# Design review: an antibody Fv against lipoate–protein ligase

The starting design is an antibody Fv that meets lipoate–protein ligase mainly through its heavy chain. CDR-H1 and CDR-H2 lie against the target's helices, CDR-H3 reaches from a helix to a neighbouring strand, and the light chain touches the strands. Everything said here about binding comes from computed structure predictions, not from measurements.

Target sequence: MYYGEFKAPKGIIKVSLELDGTVISDINISGDFFMYPEEALDDLERLLVGAKAERAELSKLIEEFYGQRQIQAPMLTPDCFVEAIMRAVRR

Starting design: VH: QVQLVQSGAEVKKPGASVKVSCKASGYNFLLYPINWVRQATGQGLEWMGWMQPLVGRTGYAQKFQGRVTMTRNTSISTAYMELSSLRSEDTAVYYCARGGSGSSSSSYGALDVWGQGTTVTVSS VL: QSVLTQPPSVSAAPGQKVTISCSGSSSNIGSRNVYWYQQLPGTAPKLLIYSNKPASSGIPDRFSGSKSGTSATLGITGLQTGDEADYYCGTTDSRLAIGPVFGGGTKLTVL

Predicted structure:
């Protein structure tokens, strides 16, 4: 179990994850922030399983997710999630 | 109603390729991976790989590396599996199945919706 | 051969209870969720059990799952002739790439 946090201007992102080698095998994202659509966080968690825990791969996936899902999350960019995940992996 | 509908049966000669389609409906195709699983007559289930439609990311079982390609067309919510250099032992029913079932991210190995199957027969 | 080991067959009479075992290791069943699939004759597999419960409301609660250590068990009570099928356990394995790992399957015969 790995854990990381990232403080964004409008809240905090908390990440707990497990790795199979370098690949995310389980992830839970929580914290105090606004994100719409309301099911988006569950969708993001599902999409992150199977991704390598590497900055470039995570950035590409989360950026595409934001665009395709038309995410509304004031001052909460894809990089906020990438940083929270990378902090969890680095300890 | 979540559905996966596959293309029809195929008969191929050794050395040919086959491409099976899997059309999804009733859910957001981009948000769930599609797995491909095959089953030879009287045998068990054999996982071939998965494809995540959002960015087209794939993961293939080692046995099929180099012979299988999994793709999609997001505009028609359709996944494809192409298997090349066919041999008689590739004769099987090929299934597509949606992964990532359940209410939490911890449920990543469950295949909750299956296509009806596509019979591929490889014979000389 | 198979990472997960199941008995090849089991049988019981209508109305009885049957269990189907699935043996694995600490890298799979010991640390991961276990799923069960039912494959009726001539049909595609269907997700039957998610961890310990029926996977959907359309599946009778006389189907149940459990695990202990590195083994998992599918339980079926009140057997009906329509339960005659092949049953597969499935999970993931920390030593392998993300993707399901299946048991070899168990044929249930209802006599």
């Amino acid at each position: 179990m790995y854990y990381g946090e990232f403080k964004a201007p409008k809240g905090i992102i908390k990440v707990s994850l497990e790795l199979d080698g370098t690949v995310i095998s389980d992830i839970n994202i929580s914290g105090d922030f606004f994100m719409y659509p309301e099911e988006a966080l569950d969708d993001l968690e599902r999409l992150l399983v199977g991704a390598k825990a590497e900055r470039a791969e995570l950035s590409k996936l989360i950026e595409e997710f934001y665009g395709q899902r038309q995410i509304q999350a004031p001052m909460l960019t894809p990089d906020c999630f990438v940083e929270a995940i990378m902090r969890a992996v680095r300890r | 109603q979540v559905q996966l509908v596959q293309s029809g049966a195929e008969v191929k000669k050794p050395g040919a390729s086959v491409k099976v389609s899997c059309k999804a409906s009733g859910y957001n195709f981009l948000l769930y991976p599609i797995n491909w699983v095959r089953q030879a007559t009287g045998q068990g289930l054999e996982w071939m790989g998965w494809m995540q439609p959002l960015v087209g990311r794939t993961g293939y079982a080692q046995k099929f590396q180099g012979r299988v390609t999994m793709t999609r067309n997001t505009s028609i919510s359709t996944a494809y599996m192409e298997l090349s250099s066919l041999r008689s032992e590739d004769t099987a029913v090929y299934y597509c199945a949606r992964g990532g079932s359940g209410s939490s991210s911890s449920s990543y190995g469950a295949l909750d919706v299956w296509g009806q199957g596509t019979t591929v027969t490889v014979s000389s | 051969q198979s990472v997960l080991t199941q008995p090849p067959s089991v049988s019981a009479a209508p109305g009885q209870k049957v269990t189907i075992s699935c043996s694995g290791s600490s890298s799979n069943i010991g640390s991961r969720n276990v799923y069960w699939y039912q494959q009726l004759p001539g049909t595609a597999p269907k997700l039957l059990i998610y961890s310990n419960k029926p996977a959907s409301s359309g599946i009778p609660d006389r189907f149940s799952g459990s695990k202990s250590g590195t083994s998992a068990t599918l339980g079926i009570t009140g057997l009906q002739t329509g339960d005659e099928a092949d049953y597969y356990c499935g999970t993931t394995d920390s030593r392998l790439a993300i993707g399901p790992v299946f048991g070899g399957g168990t044929k249930l015969t209802v006599l």

Numbering runs sequentially along each chain and follows no antibody scheme. Binder residues are labelled heavy or light, and unlabelled residues belong to the target. Each mutant is compared with its parent, the best design so far.

## 1. Heavy Leu31Phe

Heavy Leu31, in CDR-H1, rests against Asp43 and Arg69 of the target. With phenylalanine here, the mutant is a better predicted binder and becomes the parent.

The ring keeps both contacts and adds Phe65 and Gln68. The backbones of heavy Phe31 and heavy Gly100 now hydrogen-bond to Arg46, and heavy Pro33 lies against it. The larger side chain probably fills the space between the helices more fully, settling the nearby loops.

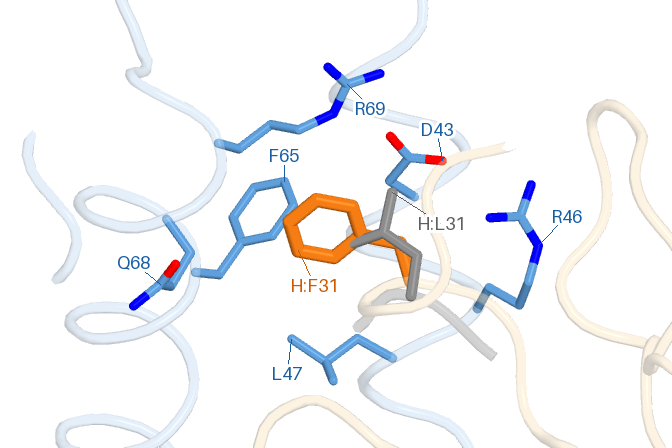
Heavy Leu31Phe, with the old side chain in gray, the new one in orange and target residues, including Asp43, Arg46, Phe65 and Arg69, in blue. Only one of the repeated predictions is pictured each time, with dashes for its possible hydrogen bonds; only those that persist from model to model count as bonds in the text.

## 2. Light Ser94Lys

Light Ser94, in CDR-L3, only grazes Asp20. The mutant is neither a better nor a poorer predicted binder, so the parent stays. Lysine grazes Asp20 too, apparently without pairing closely enough for the opposite charges to help.

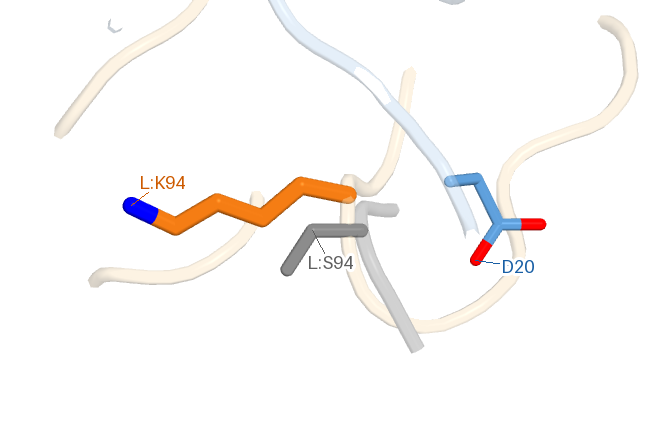
Light Ser94Lys beside target Asp20.

## 3. Heavy Phe31Arg + heavy Gln52Ile + heavy Ser103Lys

Heavy Phe31 spans the helices, heavy Gln52 in CDR-H2 contacts Leu47, and heavy Ser103 in CDR-H3 brushes Asp42 and Glu45. The result is a far poorer predicted binder and is dropped.

No reliable pose emerges. Exchanging the useful ring for a flexible, charged side chain is a plausible cause, but the three substitutions cannot be separated.

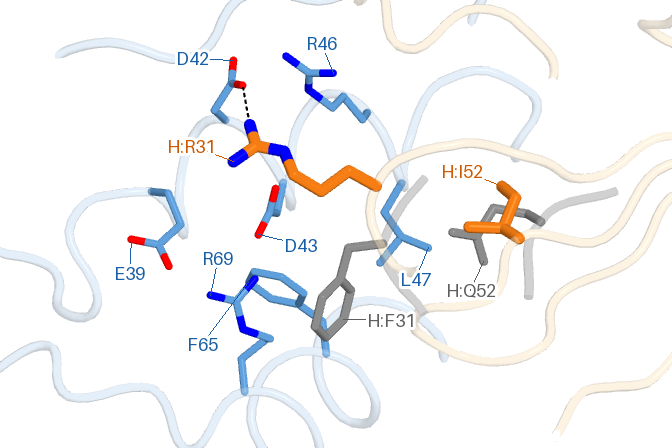
Heavy Phe31Arg + heavy Gln52Ile with target Asp43, Arg46, Leu47, Phe65 and Arg69.

## 4. Heavy Gln52Val

Heavy Gln52 sits against Leu47. Valine makes an equally good predicted binder, and the parent is retained. The shorter side chain scarcely reaches Leu47, while heavy Arg57 gains contact with Gly50. The glutamine's packing seems dispensable.

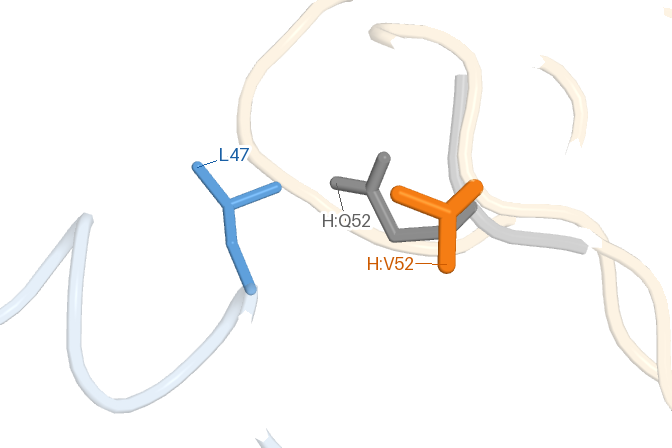
Heavy Gln52Val beside target Leu47.

## 5. Heavy Gly102Ala

Heavy Gly102, in CDR-H3, lightly touches Arg46. As a predicted binder the mutant is level with the parent, which stays. Alanine brushes Asp42 instead, and heavy Gly100 loses its backbone hydrogen bond to Arg46, suggesting that this bond matters little.

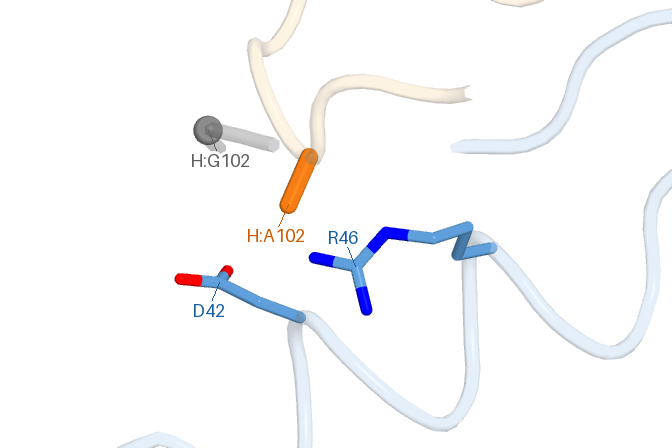
Heavy Gly102Ala near target Asp42 and Arg46.

## 6. Heavy Leu54Ser + heavy Ser101Thr + heavy Ser105Asp

Heavy Leu54, in CDR-H2, nestles among Leu47, Glu64, Phe65 and Gln68. In CDR-H3, heavy Ser101 has no lasting contact, and heavy Ser105 skims Asp26, Ile27 and Glu45. This combination is a much poorer predicted binder and is set aside.

The Fv cannot be placed with confidence. Removing leucine from a partly hydrophobic patch could be responsible, as could putting aspartate near two acidic residues.

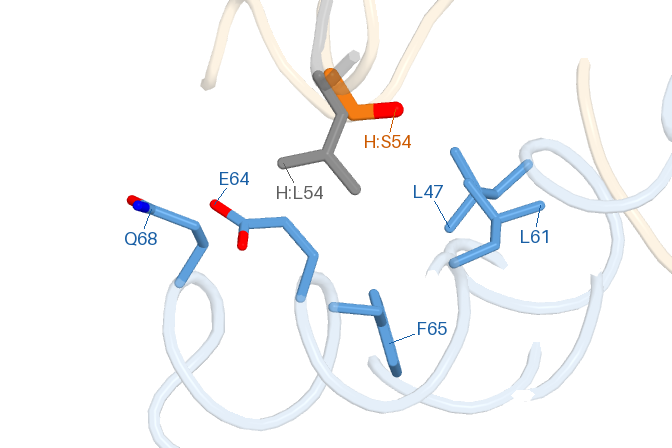
Heavy Leu54Ser, laid onto the parent's pose, with target Leu47, Leu61, Glu64, Phe65 and Gln68.

## 7. Heavy Phe31Leu + light Arg95Ser + light Ile98Val

Heavy Phe31 contacts Asp43, Arg46, Phe65, Gln68 and Arg69. In CDR-L3, light Arg95 makes no steady contact and light Ile98 lies on Val23 and Ser25. The mutant is a far poorer predicted binder and is not kept.

Heavy Leu31 holds only Phe65 and Arg69, light Ser95 remains uninvolved, and light Val98 just reaches Asp20 and Val23. Given mutant 1, losing the ring probably explains part of the decline.

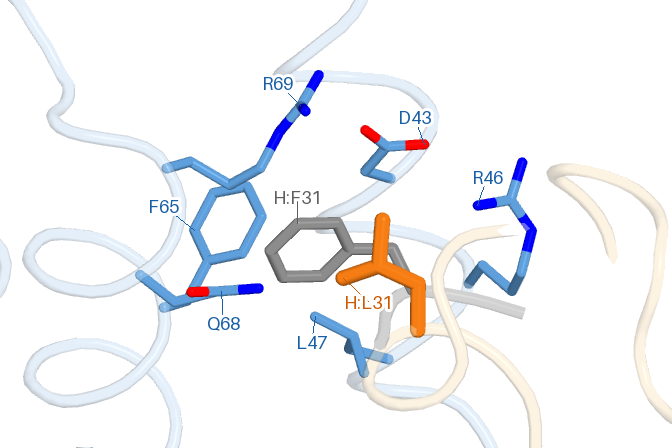
Heavy Phe31Leu among target Asp43, Arg46, Phe65, Gln68 and Arg69.

## 8. Heavy Ser103Val + heavy Ser105Gly + light Arg32Asn

All three old residues make glancing contacts: heavy Ser103 with Asp42 and Glu45, heavy Ser105 with Asp26, Ile27 and Glu45, and light Arg32, in CDR-L1, with Asp20 and Ser25. A much poorer predicted binder results, and the parent stands.

There is no dependable pose to interpret. Glycine may loosen CDR-H3, and losing arginine may weaken attraction to an acidic surface, but neither effect is isolated.

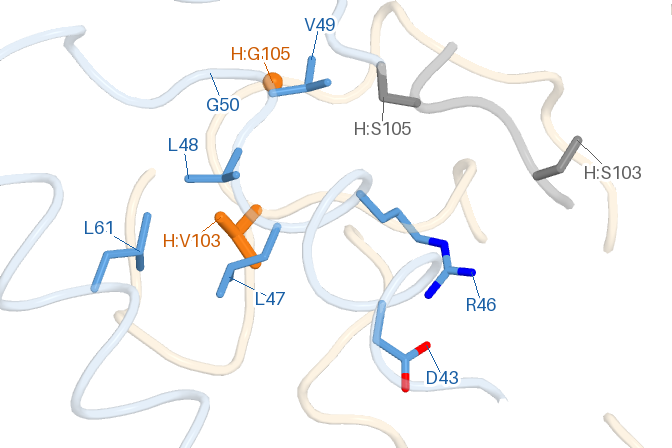
Heavy Ser103Val + heavy Ser105Gly, laid onto the parent's pose, with target Asp43, Arg46, Leu47 and Val49.

## 9. Heavy Ser104Gly + light Ile98Val

Heavy Ser104, in CDR-H3, brushes Asp26 and Glu45, while light Ile98 rests on Val23 and Ser25. The pair gives a comparable predicted binder and is not carried forward.

The glycine backbone hydrogen-bonds to Glu45, valine only grazes Asp20, and heavy Gly100 loses its bond to Arg46. Gains and losses may cancel, or all may be small.

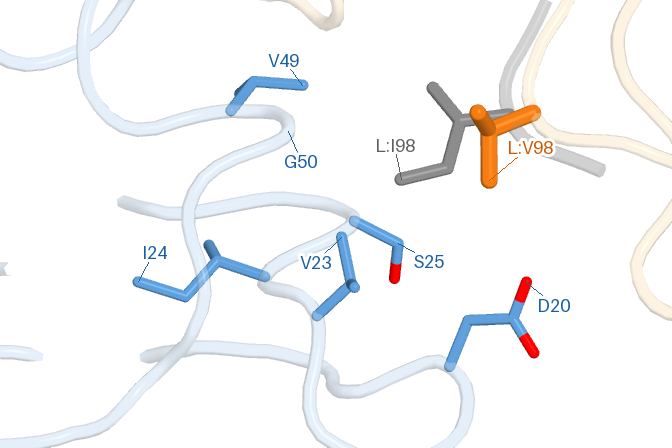
Light Ile98Val near target Asp20, Val23 and Ser25.

## 10. Heavy Tyr32Thr + heavy Ser104Lys + light Ile98Leu

Heavy Tyr32, in CDR-H1, leans on Arg46, heavy Ser104 skims Asp26 and Glu45, and light Ile98 contacts Val23 and Ser25. This mutant is a poorer predicted binder and is discarded.

Threonine hardly reaches Arg46, lysine makes only faint contacts, and leucine retains Val23 alone. Heavy Phe31 loses Gln68 and its bond to Arg46, and heavy Pro33 also leaves Arg46. The tyrosine may therefore brace CDR-H1, although it is not tested alone.

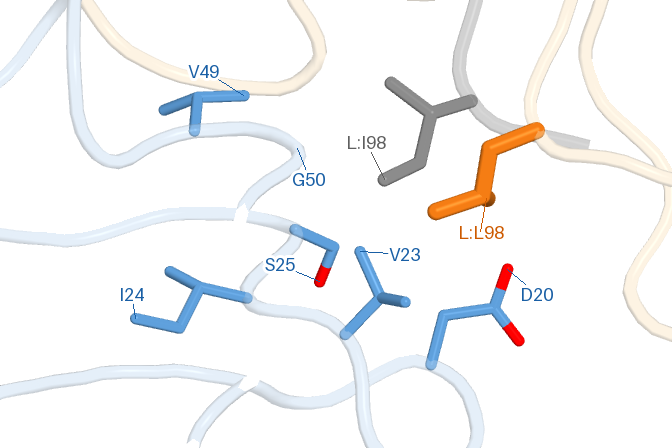
Light Ile98Leu near target Asp20, Val23 and Ser25.

## 11. Heavy Tyr108Phe + heavy Gly109Tyr + light Ser94Lys

In CDR-H3, heavy Tyr108 lies on Val49 and heavy Gly109 has no steady contact; light Ser94 grazes Asp20. The mutant is a far better predicted binder, and all three substitutions pass into the new parent.

Heavy Phe108 contacts both Arg46 and Val49. Heavy Tyr109 also covers Val49 and hydrogen-bonds to the Ser25 backbone. Arg46 gains a bond from heavy Ser107 while losing that from heavy Gly100. Light Lys94 still only grazes Asp20 and is neutral alone, so the gain probably comes from the heavy pair, whose rings can shield the hydrophobic valine. Their separate shares are unknown.

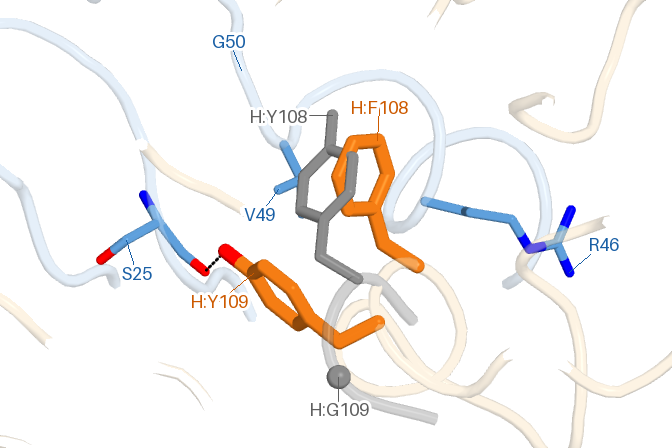
Heavy Tyr108Phe + heavy Gly109Tyr with target Ser25, Arg46, Val49 and Gly50.

## 12. Heavy Ser105Arg

In this parent, heavy Ser105 hydrogen-bonds to Asp26 and the Ile27 backbone, fitting against Ile27 and Glu45. Arginine makes a poorer predicted binder, so serine stays.

The arginine finds no stable contact despite the nearby acids. Heavy Ser107 and heavy Phe108 lose Arg46, and heavy Tyr109 loses Val49. The site appears to suit a small hydrogen-bonding group, with a long side chain disturbing the loop.

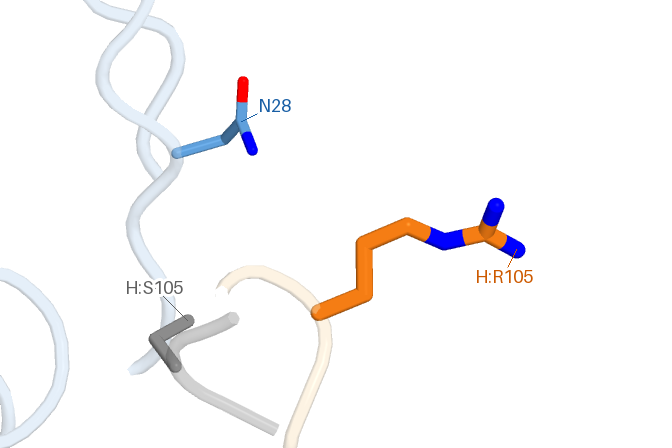
Heavy Ser105Arg near target Asn28, with the parent laid onto the mutant's pose.

## 13. Heavy Val55Asn + heavy Ser103Lys + light Ile98Trp

Heavy Val55, in CDR-H2, sits on Leu61 and Glu64, heavy Ser103 brushes Asp42, and light Ile98 contacts Asp20, Val23 and Ser25. Together the substitutions give a far poorer predicted binder and are dropped.

Asparagine and lysine make only slight contact, while tryptophan lies across Val23, Ile24 and Ser25. Light Arg32 switches its salt bridge from Asp20 to Glu18. Heavy Ser107 loses its bond to Arg46, whose backbone now bonds to heavy Gln52. Lost hydrophobic contact at Leu61 and a shift forced by the bulky tryptophan are both possible causes.

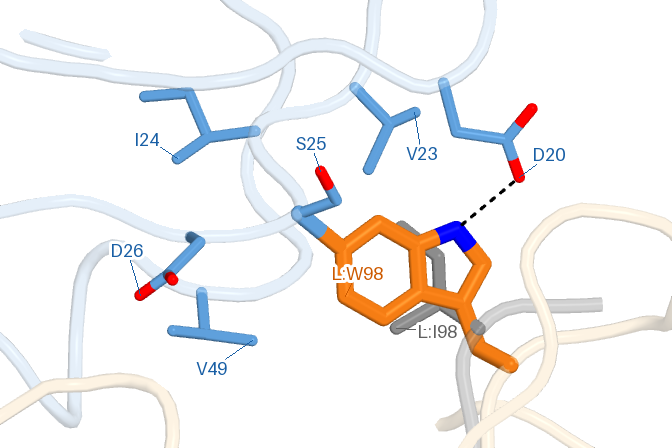
Light Ile98Trp with target Asp20, Val23, Ile24 and Ser25.

## 14. Heavy Leu30Trp

Heavy Leu30, in CDR-H1, rests on Gln68. The mutant is about as good a predicted binder as the parent, which remains. Tryptophan also contacts only Gln68, so its extra surface seems to go unused.

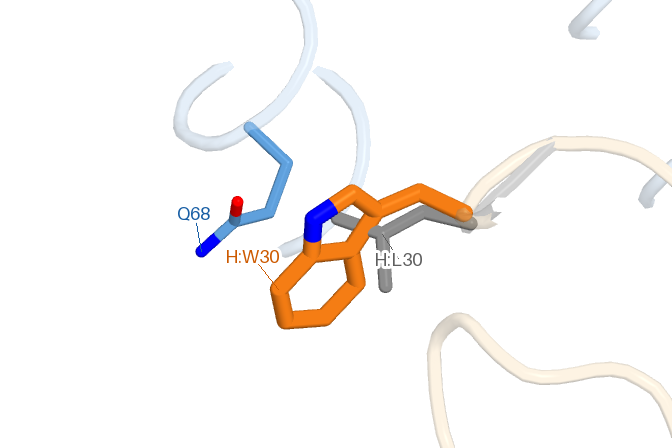
Heavy Leu30Trp beside target Gln68.

## 15. Heavy Leu54Val + heavy Arg57Ser

Heavy Leu54 contacts Leu47, Glu64, Phe65 and Gln68, while heavy Arg57 lies on Ala51 and forms a salt bridge with Glu57. Shortening both yields a much poorer predicted binder, which is not kept.

No trustworthy pose is found. As in mutant 6, heavy Leu54 is replaced by something smaller, hinting that its reach matters, though both mutants carry other substitutions.

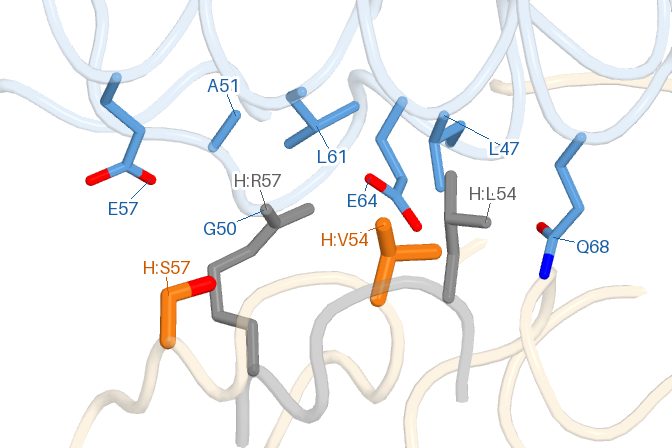
Heavy Leu54Val + heavy Arg57Ser with target Leu47, Ala51, Glu57 and Glu64.

## 16. Heavy Gln52Val + heavy Ser104Gly

Heavy Gln52 lies against Leu47, and heavy Ser104 skims Asp42 and Glu45. The mutant is a better predicted binder and becomes the parent.

Valine scarcely touches Leu47, and glycine brushes Asp42, Glu45 and Arg46, so the contacts do not explain the gain. Neither mutant 4 nor mutant 9, which each carry one of these substitutions, shows a benefit. It may depend on their pairing or on the remodelled CDR-H3.

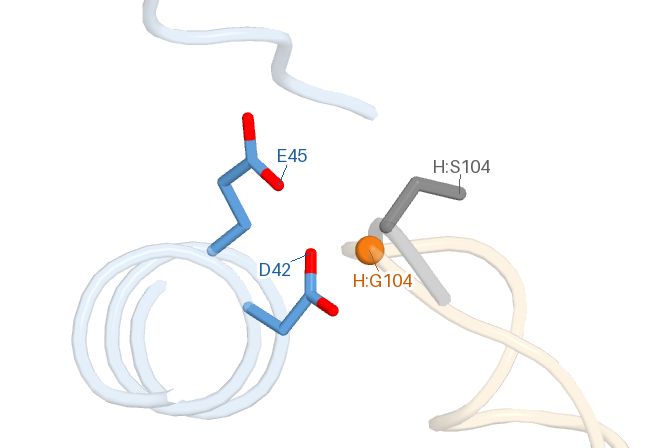
Heavy Ser104Gly near target Asp42 and Glu45.

## 17. Light Lys94Arg

Light Lys94 makes marginal contact with Asp20. With arginine the design is no better or poorer a predicted binder, and lysine stays. Arginine merely brushes Leu19 and Asp20, consistent with a peripheral position where all three residues tried serve similarly.

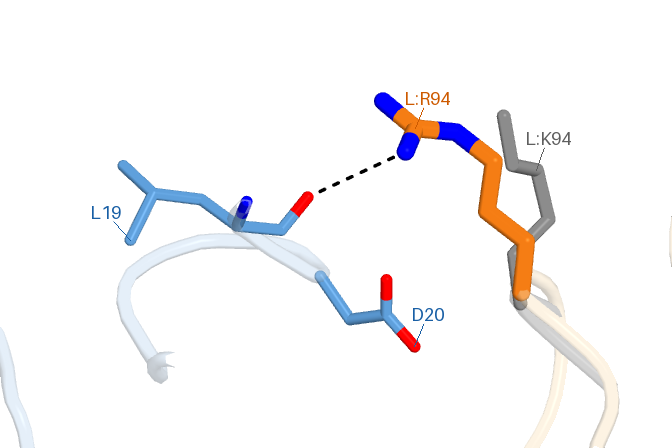
Light Lys94Arg beside target Leu19 and Asp20.

## The final design and what the target wants

Mutant 16 is the best design overall, a far better predicted binder than the start, with a confidently modelled interface. It carries heavy Leu31Phe + heavy Gln52Val + heavy Ser104Gly + heavy Tyr108Phe + heavy Gly109Tyr + light Ser94Lys.

Final design: VH: QVQLVQSGAEVKKPGASVKVSCKASGYNFLFYPINWVRQATGQGLEWMGWMVPLVGRTGYAQKFQGRVTMTRNTSISTAYMELSSLRSEDTAVYYCARGGSGSGSSSFYALDVWGQGTTVTVSS VL: QSVLTQPPSVSAAPGQKVTISCSGSSSNIGSRNVYWYQQLPGTAPKLLIYSNKPASSGIPDRFSGSKSGTSATLGITGLQTGDEADYYCGTTDKRLAIGPVFGGGTKLTVL

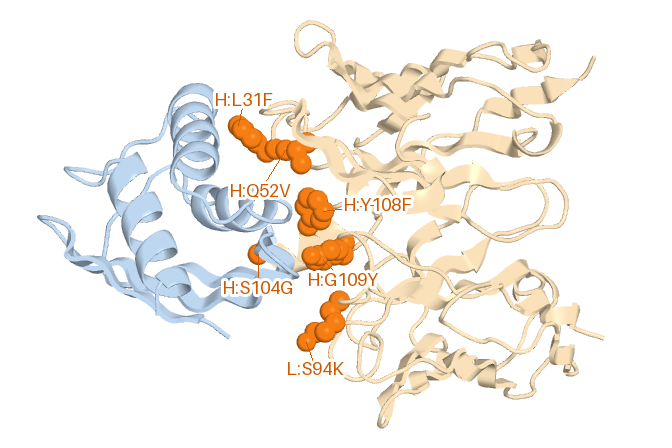
The final complex, with the target in pale blue, the binder in pale orange and side chains that differ from the start as orange spheres.

On the helices, the predictions favor phenylalanine at heavy 31, with heavy Tyr32 and heavy Pro33 against Arg46. They also favor keeping hydrophobic heavy Leu54 and heavy Val55 over Leu47, Leu61 and Phe65, although that evidence comes from combined substitutions.

In CDR-H3, they favor aromatic rings at heavy 108 and 109 around Val49, and small hydrogen-bonding side chains at heavy 105 and 107. Light Arg32 pairs with Asp20 and light Ile98 covers Val23 and Ser25, but neither is tested alone. Heavy Arg57 lies on Gly50 and Ala51; its salt bridge is absent from the final model and appears optional.

Extra bulk at heavy 30 and positive charge at light 94 bring no predicted gain. The predictions argue against arginine at heavy 105, against giving up the ring at heavy 31 and, less directly, against making the hydrophobic CDR-H2 contacts smaller or polar. Acidic as this surface is, they favor close fit over added positive charge.